# A nanobody against a Bacillota peroxiredoxin

The target, a thioredoxin-dependent peroxiredoxin from Bacillota: MLEEGMKAPDFTLPDKDGNAVRLSDYLGKKVVLYCYPKDNTPGCSRQAAAFAHYYWEFCDQGVIIIGLSKDSEASHRKFAEKYDLPFMLLSDSEHKTLEDYGVWQKKKSGGKVVRTTFLIDEKGNLEKIWRKVKPDQNAGEILSYLKQ

The starting binder, a 125-residue nanobody: QVQLVESGGGSVQAGGSLRLSCAASGRTFSIKWMAWFRQAPGKERENVAVIGSKSSFTYYAESVKGRFTISRDNAKNTVYLQMNSLKPEDTAVYYCAAVKRPGGLANEPNTYDYWGQGTQVTVSS

Co-folded model of the target and the binder:
């Protein structure tokens, strides 16, 4: 299980347009990687909207926001367009990265993402982890932490 | 593959208004964000305002909030900056910028792929 202080597992995953995005390309900036269950569900939509609402405060803190789910690139494109999201959504359709981050909970016929957010520091290490987050409150929690 | 042309700059007295336009041409249907930046002599280029693809996402730097309004006309591929209650400290070259794929910080110049040549705004006391 990942703990604060550990190196964040690297990954290369497609954005909504099929472009490969690598986590280690963001060294030098803090990254909020928020892992969520599924596009267009009420909780996930509220979480994305909250990150969009606070987006400029994250920018002022120099923090990149990345959403991660199992959903397809096409689903992410539609979701990002619907909510005019200013940040990336990455597709982990084989759930490999979700497993590496320890947020894939196996079920009888597949699995489910446990809603978890990772703050990755400028050196690529896990600075803070919020597990089983409330979707409405997560963006504000992170901002409060960043402003301490 | 995208060209940006600013217009509407000029000189005004403090308290006056100007409206800047930024016309985009080329492969414009893939542009996600458009933004205004400004640069005063001896200073770094700074973000003034950002607008998203659907106009539902707008941002203003604190120094211009309440005085400036960004808008876009997607039929004309044009973004506007209405600048009211202008102050001498608003004097700068104003640049239009665009990015196709958001992946960086929207208030940083390095995020943007395309830039106009700039238009001078001068506010006299």
């Amino acid at each position: 299980m990942l703990e604060e202080g550990m190196k964040a597992p690297d990954f290369t995953l497609p954005d909504k347009d099929g472009n490969a995005v690598r986590l280690s390309d963001y060294l030098g900036k803090k990254v909020v990687l928020y892992c969520y269950p599924k596009d267009n569900t009420p909780g996930c939509s509220r979480q994305a909207a909250a990150f969009a609402h606070y987006y400029w405060e994250f920018c002022d803190q120099g923090v990149i926001i990345i959403g991660l789910s199992k959903d397809s690139e096409a689903s992410h494109r539609k979701f990002a367009e619907k909510y005019d999201l200013p940040f990336m959504l990455l597709s982990d359709s084989e759930h490999k990265t979700l497993e590496d981050y320890g947020v894939w909970q196996k079920k009888k016929s597949g699995g489910k993402v446990v809603r978890t957010t990772f703050l990755i520091d400028e050196k690529g290490n896990l600075e803070k982890i919020w597990r089983k987050v409330k979707p409405d409150q997560n963006a504000g929690e992170i901002l409060s932490y960043l402003k301490q | 593959q995208v060209q940006l042309v600013e217009s509407g700059g000029g000189s005004v007295q403090a308290g006056g208004s100007l409206r800047l336009s930024c016309a985009a041409s080329g492969r414009t249907f893939s542009i996600k964000w458009m933004a205004w930046f400004r640069q005063a002599p001896g200073k770094e280029r700074e973000n003034v305002a950002v607008i998203g693809s659907k106009s539902s996402f707008t941002y203003y730097a604190e120094s211009v909030k309440g005085r400036f309004t960004i808008s876009r006309d997607n039929a004309k591929n044009t973004v506007y900056l209405q600048m009211n209650s202008l102050k001498p400290e608003d004097t700068a070259v104003y640049y239009c910028a665009a990015v196709k794929r958001p992946g960086g910080l929207a208030n940083e110049p390095n995020t943007y792929d395309y830039w106009g040549q700039g238009t001078q705004v001068t506010v006299s006391s």

The site centred on a target helix carrying Tyr55, Trp56, Cys59 and Asp60. On one side lay the target's Gly62, Ile64 and Lys29, and on the other its Glu81 and the loop from Asp84 to Phe87. The nanobody reached this surface mainly through CDR2 and CDR3. Numbering is sequential along each chain and follows no antibody scheme.

All structures and binding outcomes here were computed, not measured. Each candidate was built from, and compared with, the baseline, meaning the best design up to that point.

## The helix face around Trp56

The first candidate, A106L/N107R in CDR3, left predicted affinity about the same. Like the alanine before it, the binder's Leu106 lay against target Tyr55 and Trp56 and made a backbone hydrogen bond to Tyr55. Binder Arg107 turned a hydrogen bond with target Asp60 into a salt bridge but lost contact with Cys59, so gains and losses may have cancelled.

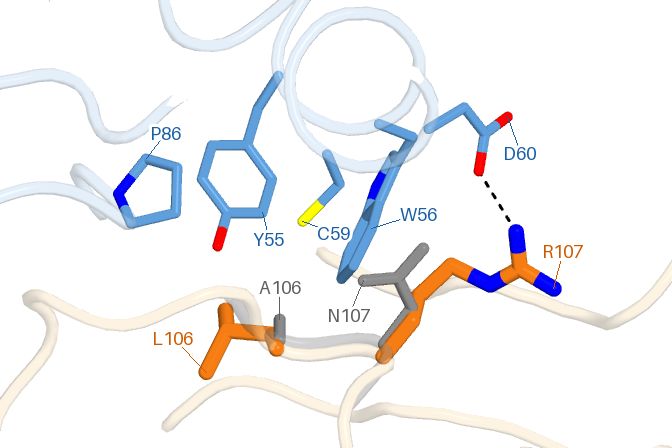
A106L/N107R beside target Tyr55, Trp56 and Asp60, with old side chains in gray, new ones in orange and target residues in blue. In every panel, a dashed line is a polar contact in that particular model; the text counts only contacts that most of the models share.

With F57W/L105H, predicted binding was far weaker, and no reliable pose emerged. The binder's Phe57 in CDR2 had rested on target Tyr55, Trp56 and Pro86, and its Leu105 in CDR3 on Cys59, Gly62 and Ile64. Either the larger indole or the more polar histidine could have upset this packing.

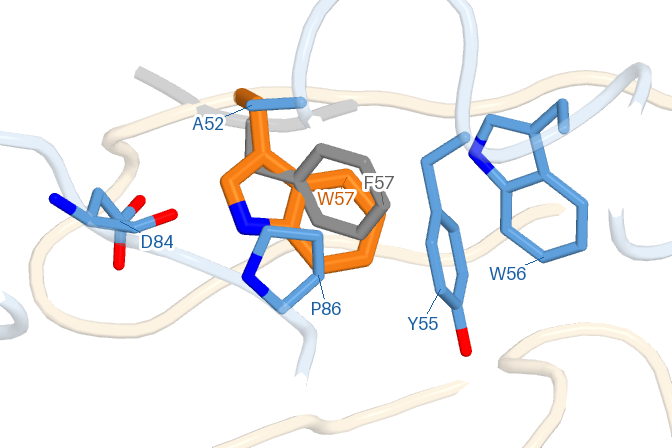
F57W laid onto the baseline's pose, near target Tyr55, Trp56 and Pro86.

F57L/N107Y lowered predicted affinity. Binder Leu57 reached only target Trp56, while binder Tyr107 kept Cys59 but gave up Trp56 and the bond to Asp60. The binder's Ala106 also lost its hold on target Tyr55. Both mutations thinned the interface, and the cost could not be assigned to either.

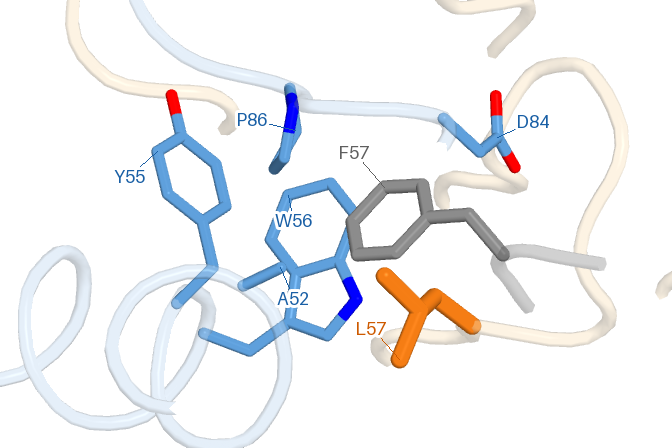
F57L near target Tyr55, Trp56 and Pro86.

Predicted affinity decreased sharply for F57S/Y59D/N107G, which could not be placed on the target with confidence. All three original binder side chains, including Tyr59 in CDR2, had packed against target Trp56. Their small or charged replacements probably left that large ring poorly covered.

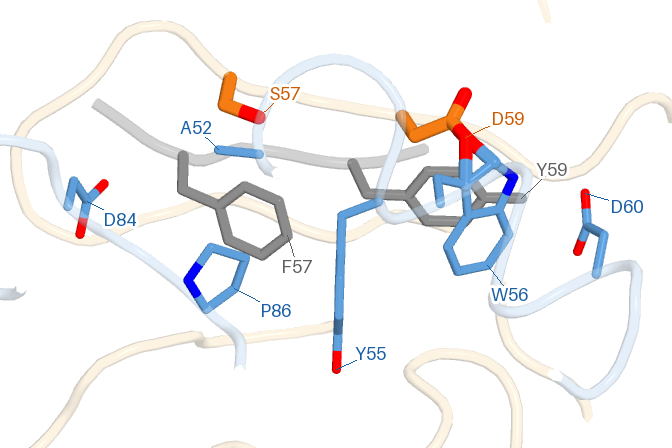
F57S/Y59D near target Tyr55, Trp56 and Asp60.

## CDR2 and the Asp84 loop

F57R made predicted binding stronger and became the baseline. Binder residue 57 left the target's Tyr55, Trp56 and Pro86 to lie along Asp84, forming a salt bridge with it and hydrogen bonds to the backbone of Tyr83 and Asp84. Binder Ser53 lost its own bond to Asp84. Arginine's long reach and multiple hydrogen-bond donors apparently suited this acidic loop well enough to repay the lost aromatic packing.

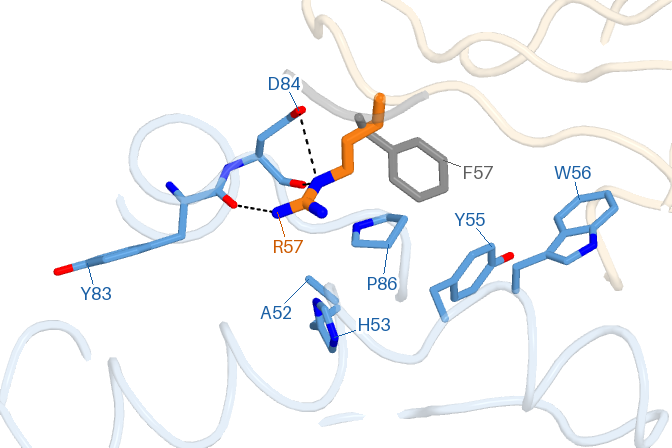
F57R with target Tyr83, Asp84, Tyr55 and Trp56.

For R57L/Y59D/R101Q, predicted affinity was much lower and the pose was uncertain. Leucine could not reproduce the polar bonds of binder Arg57, and aspartate replaced a binder ring that by then covered target Tyr55 and Trp56. In CDR3, the arginine resting on target Asn19 was also gone. Any of these losses could have contributed.

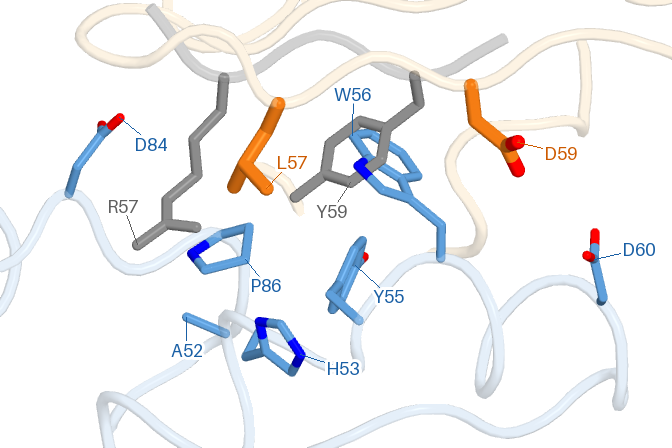
R57L/Y59D near target Tyr55, Trp56 and Asp84.

S56F/R57H/L105F likewise gave far weaker predicted binding and no dependable pose. Binder Ser56 had only grazed target Asp84, so phenylalanine added bulk beside a charged group. Histidine is shorter than the binder's Arg57 and mostly neutral, and a rigid ring at binder position 105 may have fitted poorly between target Cys59 and Ile64.

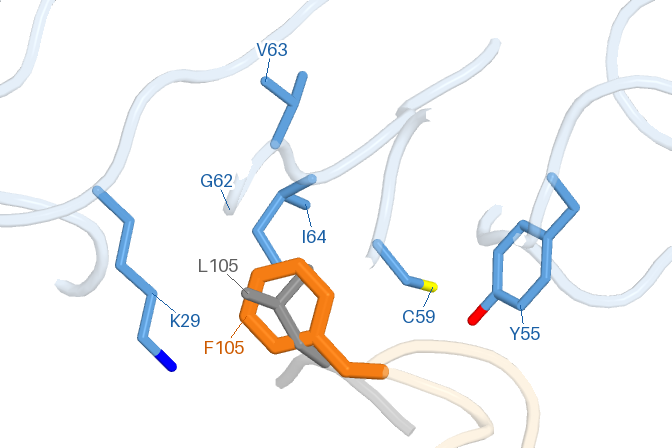
L105F near target Cys59, Gly62 and Ile64.

## The Ile64 patch and the edges of the site

Predicted affinity decreased with K54R/P102S/L105M. In CDR2, binder Arg54 hardly reached target Glu81, with which the lysine had formed a salt bridge. In CDR3, binder Ser102 only brushed target Met88, where proline had packed. Binder Met105 kept all of leucine's partners, which pointed toward the other two mutations without clearing it.

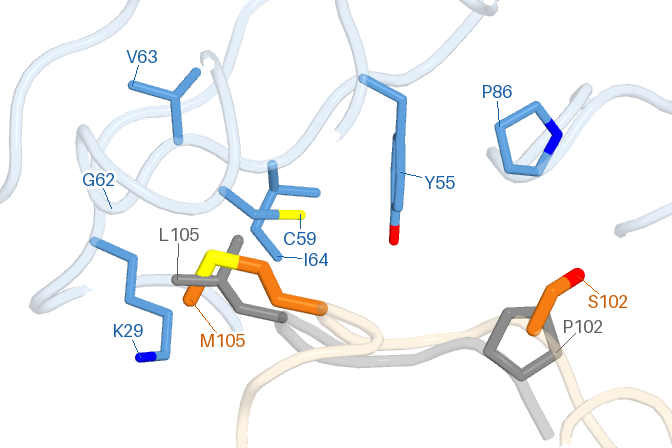
L105M/P102S near target Cys59, Ile64 and Pro86.

S53M left predicted binding essentially unchanged. Neither serine nor methionine at this CDR2 position made a lasting contact with the target in this comparison, so the added hydrophobic surface seemingly had nothing to bury against.

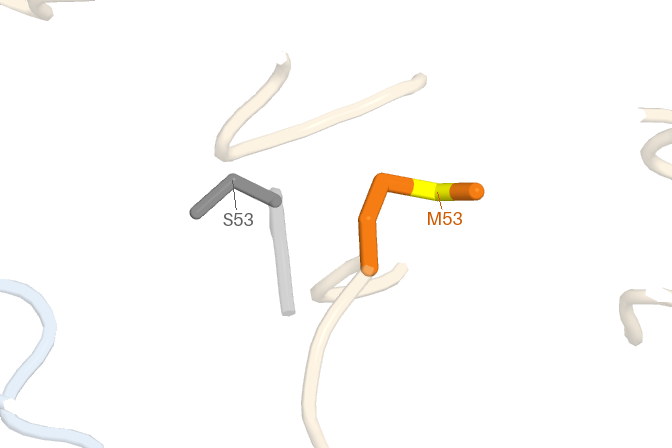
S53M, with no target residue close enough to be drawn.

L105E alone caused a large decrease in predicted affinity. The binder's glutamate formed a salt bridge with target Lys29 and still touched Ile64, but lost leucine's packing on Cys59, Gly62 and Val63. Binder Gly103 also lost its backbone bond to target Tyr26. Despite some new contacts elsewhere, placing a carboxylate on this largely nonpolar patch probably cost more than the salt bridge returned.

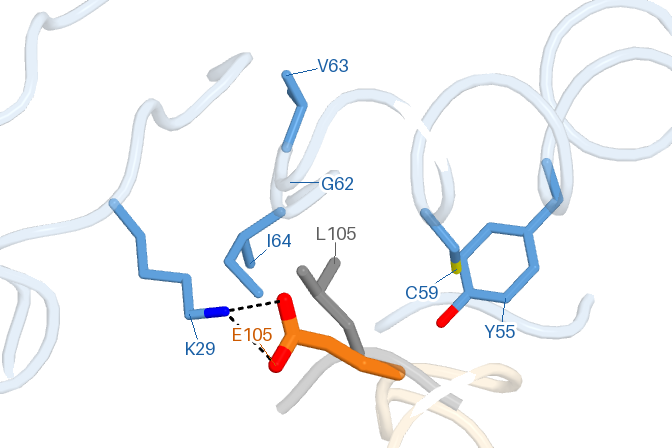
L105E among target Lys29, Cys59, Gly62 and Ile64.

## The surface from Asp60 to Pro86

With W33F/S55A/P102L, predicted affinity was higher, and all three mutations were carried forward. In CDR1, binder Phe33 kept tryptophan's contacts with target Tyr55 and Pro86. Binder Leu102 packed against target Pro86 and Phe87, whereas proline had touched Met88. In CDR2, binder Ala55 gave up a hydrogen bond to target Asp84. Better nonpolar packing around the target's Pro86 was a plausible explanation, though no mutation was tested alone.

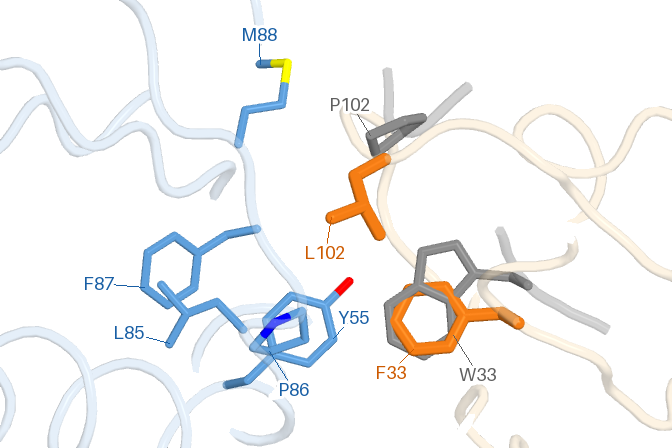
W33F/P102L near target Tyr55, Pro86 and Phe87.

K54S/N107K weakened predicted binding. Binder Ser54 hydrogen-bonded to target Asp84, where lysine had packed. Binder Lys107 gained a salt bridge to target Asp60 but lost asparagine's packing on Trp56 and Cys59 and its bond to the Cys59 backbone. Binder Ala106 also lost its backbone bond to target Tyr55, suggesting a looser seat on the helix.

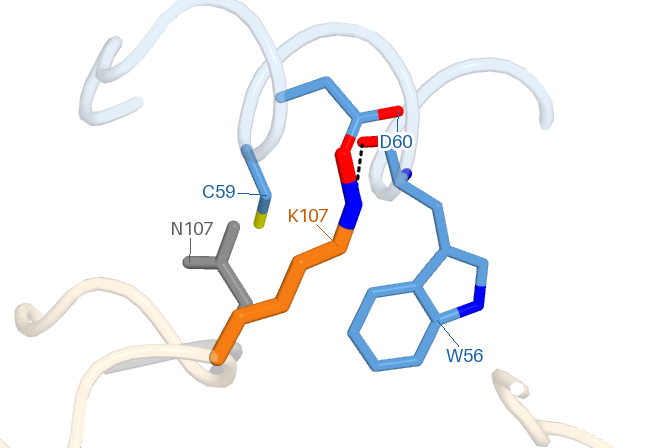
N107K beside target Trp56, Cys59 and Asp60.

Predicted affinity increased with A106L/N107K, which became the new baseline. Binder Leu106 kept the backbone bond and packing at target Tyr55 and extended to Pro86. This time binder Lys107 paired with target Asp60 while staying against Trp56. Binder Phe33 shifted from target Tyr55 toward Asp84 and Leu85, and binder Arg57 lost its salt bridge but kept its bonds to the target backbone. Since each mutation had appeared earlier in a candidate that did not improve, the benefit seemed to depend on the surrounding residues.

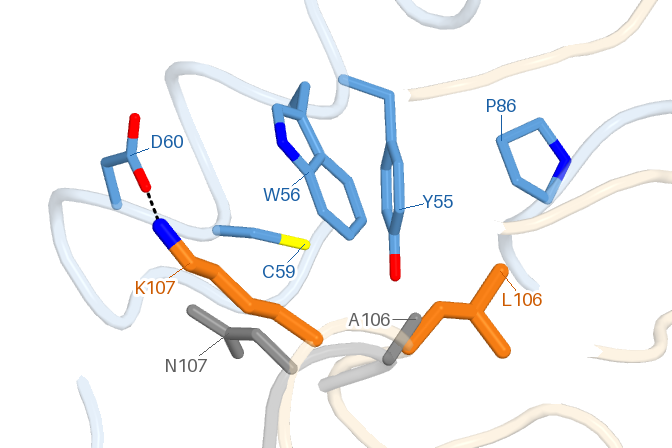
A106L/N107K with target Tyr55, Trp56, Asp60 and Pro86.

Y59R/L105Q/L106A made predicted binding much weaker and shifted the pose. Binder Arg59 found target Asp60 and kept Trp56, but lost tyrosine's packing on Tyr55 and Pro86 and its bond to the Ala52 backbone. Binder Gln105 retained only target Gly62, and binder Ala106 touched only Trp56. A new salt bridge apparently could not replace so much nonpolar contact.

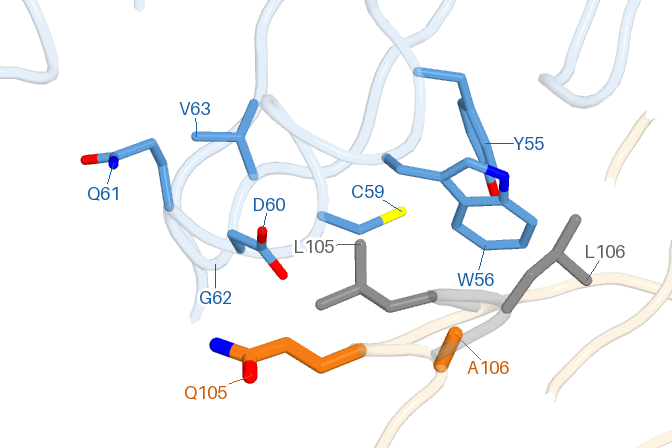
L105Q/L106A near target Tyr55, Trp56, Cys59 and Gly62.

Predicted affinity was lower for K32L/F33Y/L102F. In CDR1, binder Leu32 made no steady contact, where lysine had skimmed target Glu81. Binder Tyr33 added a hydrogen bond to the backbone of target Asp84 but lost Leu85, while binder Phe102 added Phe87 to its contact with Pro86. These modest changes did not clearly explain the decline.

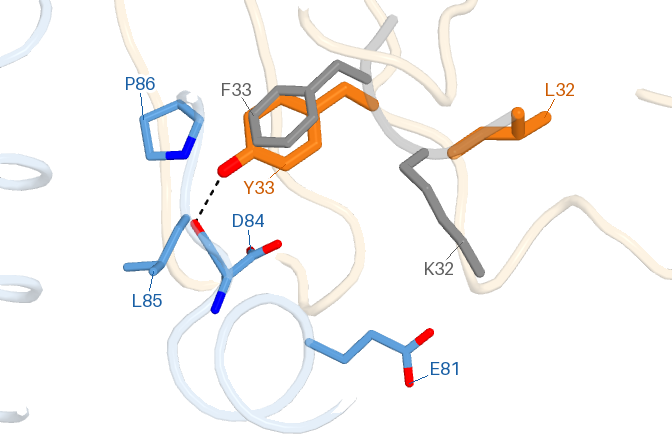
F33Y/K32L near target Glu81, Asp84, Leu85 and Pro86.

## The interface as a whole

The best design carried W33F/S55A/F57R/P102L/A106L/N107K. Its interface was confidently modelled, and its predicted binding was far stronger than that of the starting nanobody.

Its sequence: QVQLVESGGGSVQAGGSLRLSCAASGRTFSIKFMAWFRQAPGKERENVAVIGSKASRTYYAESVKGRFTISRDNAKNTVYLQMNSLKPEDTAVYYCAAVKRLGGLLKEPNTYDYWGQGTQVTVSS

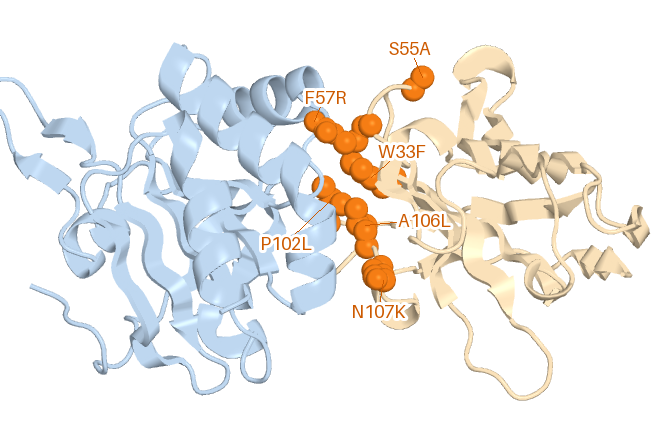
The final complex, with the target in pale blue, the binder in pale orange and side chains that differ from the start as orange spheres.

The predictions favored a nonpolar centre with polar bonds at its edges. The target's Tyr55, Trp56 and Pro86 were covered by the binder's Tyr59, with Phe33, Leu102 and Leu106 gathered around Pro86. Leucine at binder position 105 suited the target patch of Cys59, Gly62 and Ile64. Every candidate replacing binder Tyr59 or Leu105 had weaker predicted binding, although only L105E was tested alone.

At the edges, the models favored arginine at binder position 57, bonding to the backbone of target Tyr83 and Asp84. Lysine at binder position 107 suited target Asp60 when accompanied by Leu106. The binder's Glu108 paired with target Lys29, and its CDR3 backbone bonded to target Tyr26 and Tyr55, in both the starting and final designs.

The predictions argued against placing a negative charge at binder position 105, stripping the cover from target Trp56, or gaining a salt bridge at the expense of central packing.